Interviewer: A tyrosine flanked by acidic residues stands out on this face of the Rho-binding antiterminator from Flammeovirgaceae. The target's sequence is: MDKIYQPINCSLYDYLEAAITKNETVQLLISVQEEKEQEIISKFKDLFTKKGEEFLVLENGSTIRLDQILFLNGINFKAQNYCSF

The starting design is a 92-residue minibinder: SKKEAIKRMKELIKLLKKYSPSDPKVRAILIEVAEILRYIRDHFSEEADIYYQRLKHFLKKLKKSKDLFLMIMAVRFARRAAKDVIEDLEEQ

Modelled complex:
Amino acid sequence: MDKIYQPINCSLYDYLEAAITKNETVQLLISVQEEKEQEIISKFKDLFTKKGEEFLVLENGSTIRLDQILFLNGINFKAQNYCSF
Amino acid sequence: SKKEAIKRMKELIKLLKKYSPSDPKVRAILIEVAEILRYIRDHFSEEADIYYQRLKHFLKKLKKSKDLFLMIMAVRFARRAAKDVIEDLEEQ
């Protein structure tokens, strides 16, 4: 992923935290490469941040950067304003 | 200083492990974590702003709700944020 990281909105982040805490299976649609999309159905292990970029760890140990997420369970969250000031 | 902020953050992580999320002391601990994140953002790493903003968001929700589940999520986030920030700072 070579684009500048764009933080996801806080509501989406809260959903990911809740899914980890509740050990829920979530359907994701993610952007993988220029205009390509991938559906993932997984439980989530963890979140982490490295040098200002945020990552989701899937049950199988693979990671995705949070701004790759297009939809969570079919719901589109706007990523332009990650938390209200 | 950077060294003092890291030391205090490590102490706060220990406190978050010591107390139950239902303990009334935990909100004060989360607030102090947020203050240190703001300090780190302002002086050492603008990248810490994302940790600060997300913790601030949790704290705003916790003012409106005494939901234990929300407190559990906030504590989990704060421990992760503190650990990740310390690691980022120590790599410099």
């Amino acid at each position: 992923m070579d684009k500048i990281y764009q933080p996801i909105n806080c509501s989406l982040y809260d959903y990911l935290e809740a899914a980890i805490t509740k050990n829920e299976t979530v359907q994701l649609l993610i952007s993988v490469q220029e205009e390509k999309e991938q559906e993932i159905i997984s439980k989530f292990k963890d979140l982490f941040t490295k040098k200002g970029e945020e990552f989701l760890v899937l049950e199988n140990g693979s990671t995705i950067r949070l701004d790759q997420i297009l939809f969570l369970n079919g719901i589109n969250f706007k990523a332009q304003n990650y938390c209200s000031f | 200083s950077k060294k003092e902020a890291i030391k205090r953050m490590k102490e706060l992580i220990k406190l978050l492990k010591k107390y139950s999320p239902s303990d009334p002391k935990v909100r004060a601990i989360l607030i102090e974590v947020a203050e240190i994140l703001r300090y780190i953002r302002d002086h050492f790493s603008e990248e810490a702003d994302i940790y600060y903003q997300r913790l601030k968001h949790f704290l705003k929700k916790l003012k409106k709700s005494k939901d234990l589940f929300l407190m559990i999520m906030a504590v989990r986030f704060a421990r992760r944020a503190a650990k990740d920030v310390i690691e980022d700072l120590e790599e410099q």

How do they meet?

Designer: Every structure and outcome here is computed, not measured. Binder helices 3 and 4 cover that tyrosine, the target's Y13, its helical neighbours D14 and E17, and the strand and loop from D46 to E54.

Interviewer: What happens with K60L and D84L together?

Designer: That candidate is predicted to be deleterious, so the start remains the running best. Binder D84 on helix 4 hydrogen-bonds to the target's T49 backbone, which a leucine side chain cannot do. K60 on helix 3 only grazes the target, so the lost bond is the likelier cause.

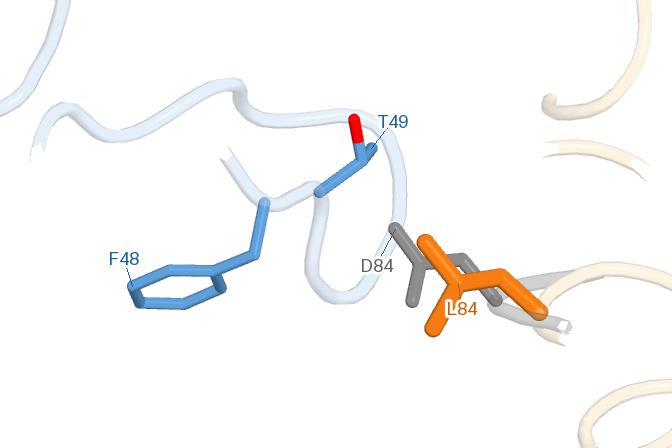
D84L beside target F48 and T49, with the old side chain gray, the new one orange and target residues blue. These views use one predicted model apiece and draw its polar contacts as dashes; the text goes by what most predictions agree on, which may be fewer bonds.

Interviewer: And E47D with E91Q?

Designer: The prediction is neutral, and neither is kept. On helix 3, the shorter aspartate still rests against target K51 and G52. On helix 4, uncharged glutamine gives up the salt bridge to target K50, which appears dispensable here.

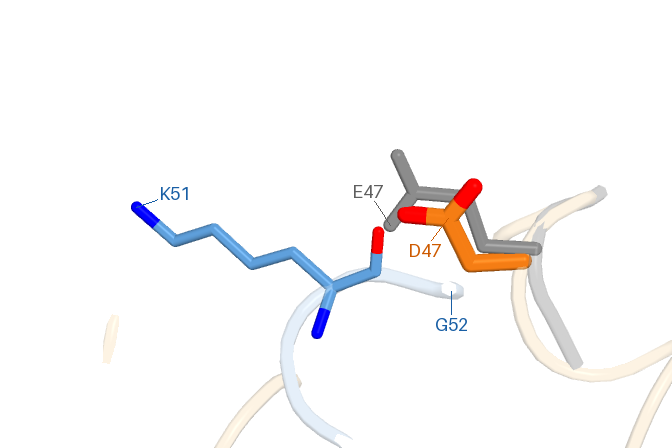
E47D with target K51 and G52.

Interviewer: What about D67E?

Designer: It is predicted to make no real difference and is set aside. This binder loop position has no lasting target contact with either acid.

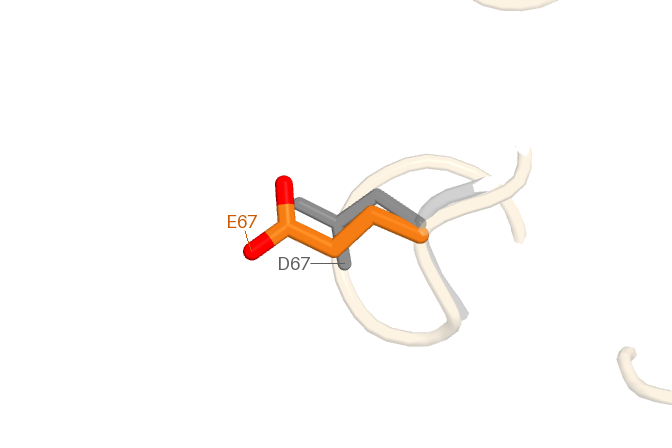
D67E, with no target residue near enough to draw.

Interviewer: How does K60R fare?

Designer: It also comes out neutral in the predictions and is dropped. Lysine brushes target S84 and F85, and arginine only S84, so the extra hydrogen-bonding capacity finds little use.

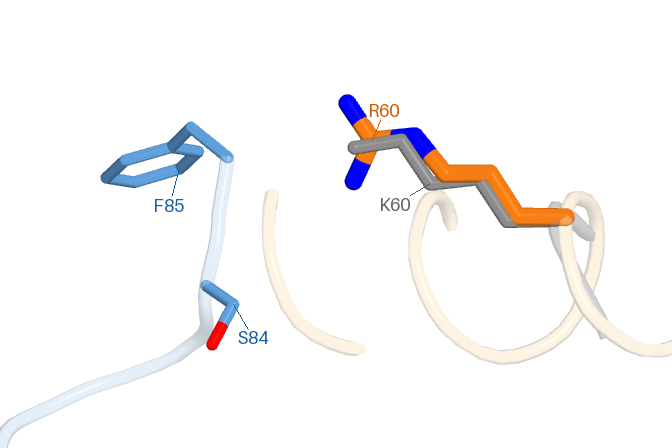
K60R near target S84 and F85.

Interviewer: Suppose F58W is paired with R80M.

Designer: The pair is predicted to be deleterious and is discarded. Binder R80 on helix 4 forms salt bridges with target E17 and D46, and hydrogen-bonds to Y13 and the L47 backbone. Methionine merely skims Y13, and binder D84 loses its backbone bond too. Tryptophan on helix 3 keeps contact with target D14 and adds E17, so I suspect the missing arginine, though neither substitution is isolated.

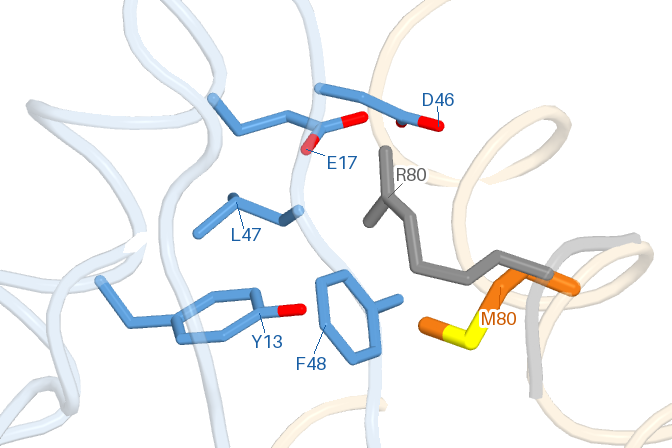
R80M among target Y13, E17, D46, L47 and F48.

Interviewer: What does Y51T do?

Designer: It is predicted to be beneficial and becomes the running best. Tyrosine on helix 3 lies against target T49, which threonine hardly reaches, while binder D88 gains a salt bridge to target K50. Removing the bulky ring may let this strand and loop settle against helix 4.

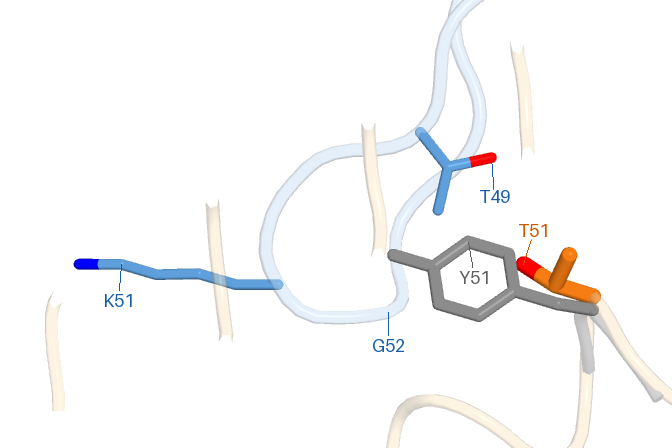
Y51T beside target T49, K51 and G52.

Interviewer: On that design, what about D88E?

Designer: The predicted effect is deleterious, so aspartate stays. Glutamate keeps the hydrogen bond to the target's K51 backbone, but both it and binder E91 lose their salt bridges to target K50. The charge is unchanged, suggesting that the extra methylene misplaces the carboxylate.

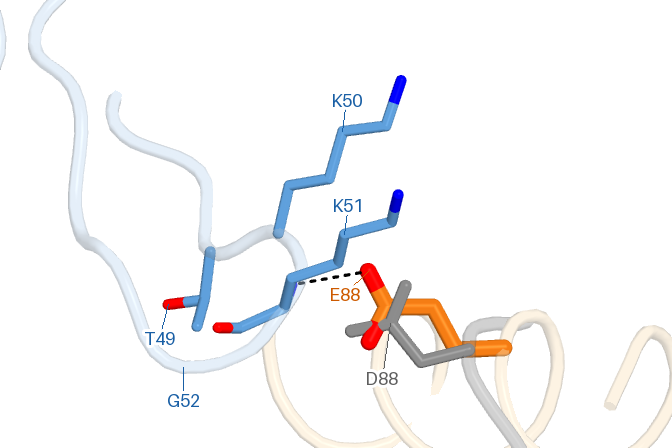
D88E with target T49, K50, K51 and G52.

Interviewer: And I50V?

Designer: Neutral is the prediction, and isoleucine stays. The smaller branched side chain on helix 3 still contacts target P7 and E54 and adds G52, so either seems to fit.

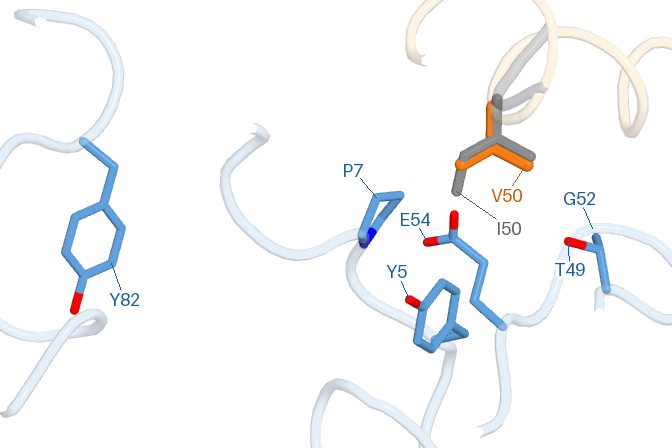
I50V among target Y5, P7, T49, G52, E54 and Y82.

Interviewer: What comes of combining R54F, D84P and D88T?

Designer: That is predicted to be strongly deleterious and is discarded. No reliable binding arrangement emerges. Binder R54 on helix 3 normally hydrogen-bonds to the target's I8 backbone, lies against Y13 and pairs with E54. The two aspartates bind target backbone as well, and proline could distort helix 4, so the blame cannot be apportioned.

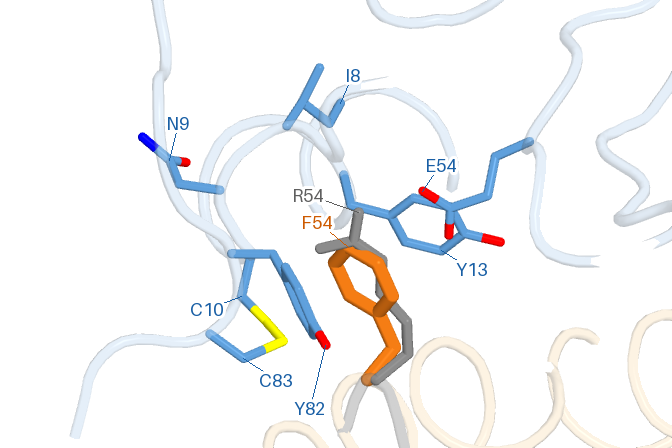
R54F laid onto the earlier design's pose, near target I8, C10, Y13 and E54.

Interviewer: What about R54L by itself?

Designer: A large deleterious effect is predicted, so arginine stays. The model again cannot place the binder with confidence. Leucine can neither donate a side-chain hydrogen bond to target I8 nor balance the charge of target E54, which suggests those polar contacts anchor the interface.

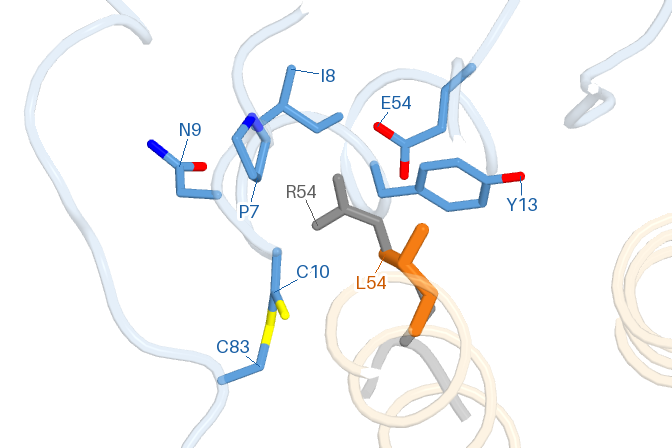
R54L near target P7, I8, Y13 and E54.

Interviewer: How do D49E, I50V and T51Q do together?

Designer: They are predicted to be beneficial, and all three enter the running best. Along helix 3, E49 loses the aspartate's hydrogen bond to target Y82, V50 trades target P7 for G52, and Q51 restores packing against target T49. Glutamine may supply reach without tyrosine's bulk. I50V alone is neutral in the predictions, but the gain cannot be assigned to one substitution.

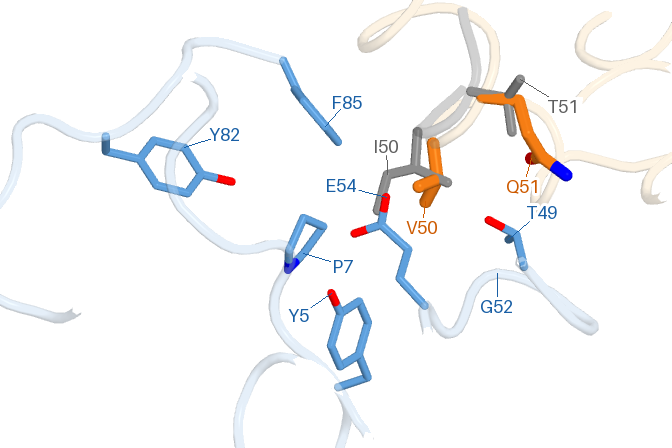
I50V and T51Q near target P7, T49, G52, E54 and Y82.

Interviewer: And F58K with M73I?

Designer: This candidate is predicted to be beneficial and takes over as the running best. Phenylalanine only grazes target D14 and E17, whereas lysine forms a salt bridge with E17, plausibly a better match for an acidic surface. Isoleucine on helix 4 keeps contact with E17 but leaves A18. Meanwhile, binder R80 lets go of target E17 and L47. Either substitution could contribute.

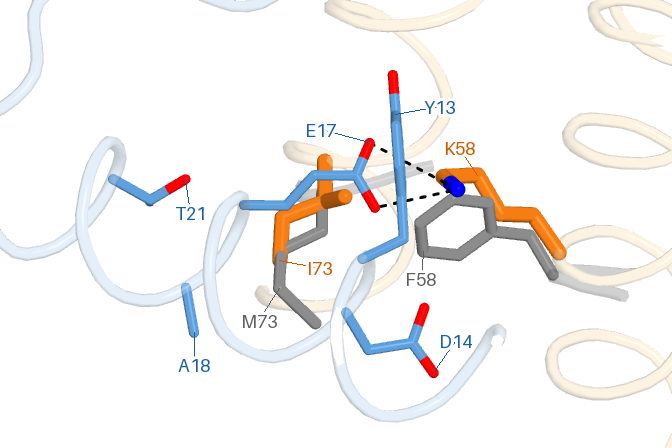
M73I and F58K facing target Y13, D14, E17, A18 and T21.

Interviewer: What happens with E47K, L55I and F69L?

Designer: Together they are predicted to be neutral, and none is carried forward. Binder K47 still touches target K51 despite the charge reversal, but loses G52. Position 55 on helix 3 has no persistent contact either way. On helix 4, F69 covers target A18, T21 and K22, while leucine reaches only T21, without apparent net cost.

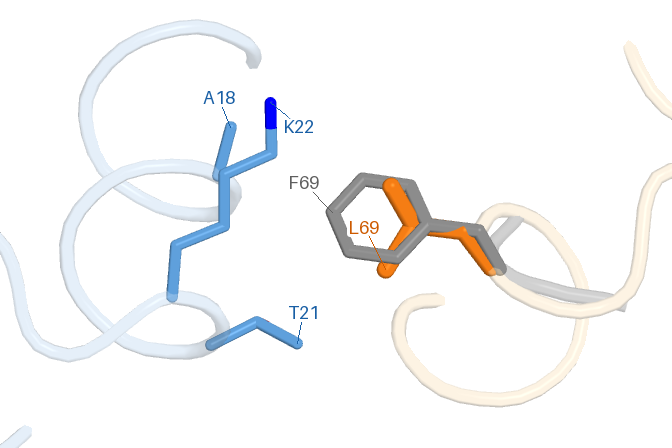
F69L against target A18, T21 and K22.

Interviewer: What about K17E and R76N?

Designer: The predictions show no clear change, so the running best stands. Binder position 17 on helix 1 stays out of contact. Asparagine on helix 4 loses arginine's hydrogen bond and packing with target T21. Binder K58 gains a salt bridge to target D14, and R80 regains target E17 and L47, perhaps compensating.

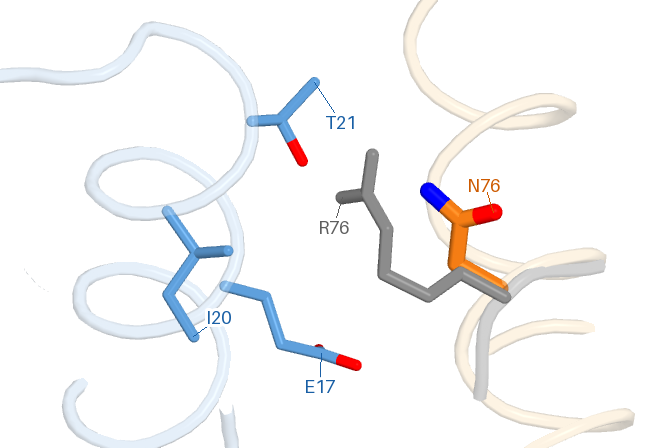
R76N near target E17, I20 and T21.

Interviewer: And E47S with I73R?

Designer: These are predicted to be deleterious and are not kept. Serine retains target K51 but loses G52. Arginine leaves target E17 for A18 without forming a salt bridge, and binder R76 stops packing against T21. Lysine at 47 loses the same contact in a neutral candidate, so suspicion falls on the long, charged R73, though that is an inference.

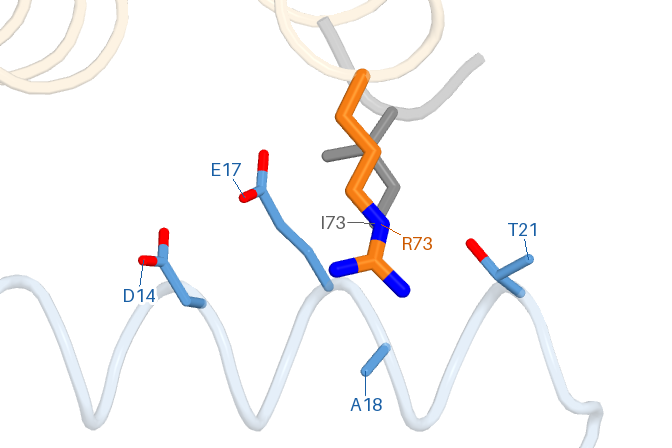
I73R near target D14, E17, A18 and T21.

Interviewer: What does R54F do alone?

Designer: It is predicted to be severely deleterious and is discarded. As with leucine, no dependable complex emerges. A ring might pack against target Y13, but it cannot replace arginine's bonds to the I8 backbone and E54.

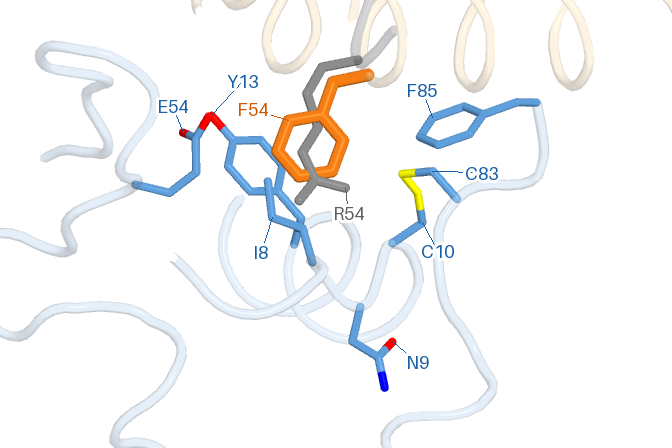
R54F near target I8, C10, Y13 and E54.

Interviewer: Which design comes out best overall?

Designer: The one carrying D49E, I50V, Y51Q, F58K and M73I. It is predicted to be far better than the start, with a confidently modelled interface: SKKEAIKRMKELIKLLKKYSPSDPKVRAILIEVAEILRYIRDHFSEEAEVQYQRLKHKLKKLKKSKDLFLMIIAVRFARRAAKDVIEDLEEQ

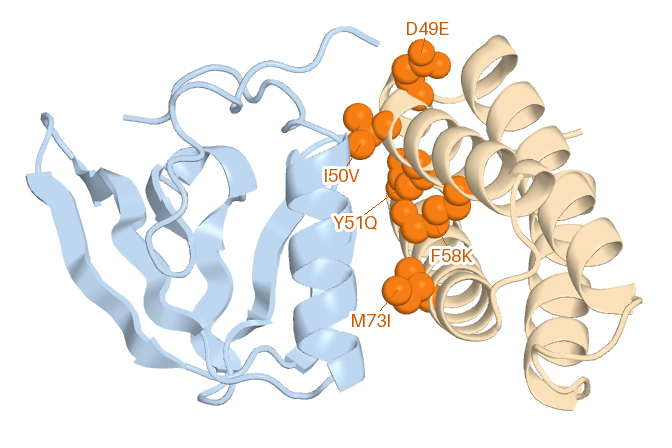
The final complex, target pale blue and binder pale orange, with side chains that differ from the start as orange spheres.

Interviewer: So what does this target want from a binder?

Designer: The predictions favor well-placed charges and hydrogen bonds to its backbone. The clearest case is arginine at binder position 54, reaching target I8, Y13 and E54. Aspartate at 88 suits target K50 and K51. Combined substitutions also point to aspartate at 84 for target T49 and arginine at 80 for D46.

The best model meets the target's acidic D14 and E17 with binder H57, K58 and K61, and packs F77 against Y13 and I73 against E17. At binder position 51, threonine or glutamine is favored over tyrosine, while 50 accepts isoleucine or valine.

The predictions argue against hydrophobic replacements at 54 and a longer acid at 88. Less certainly, they disfavor hydrophobic residues at 80 or 84 and arginine at 73.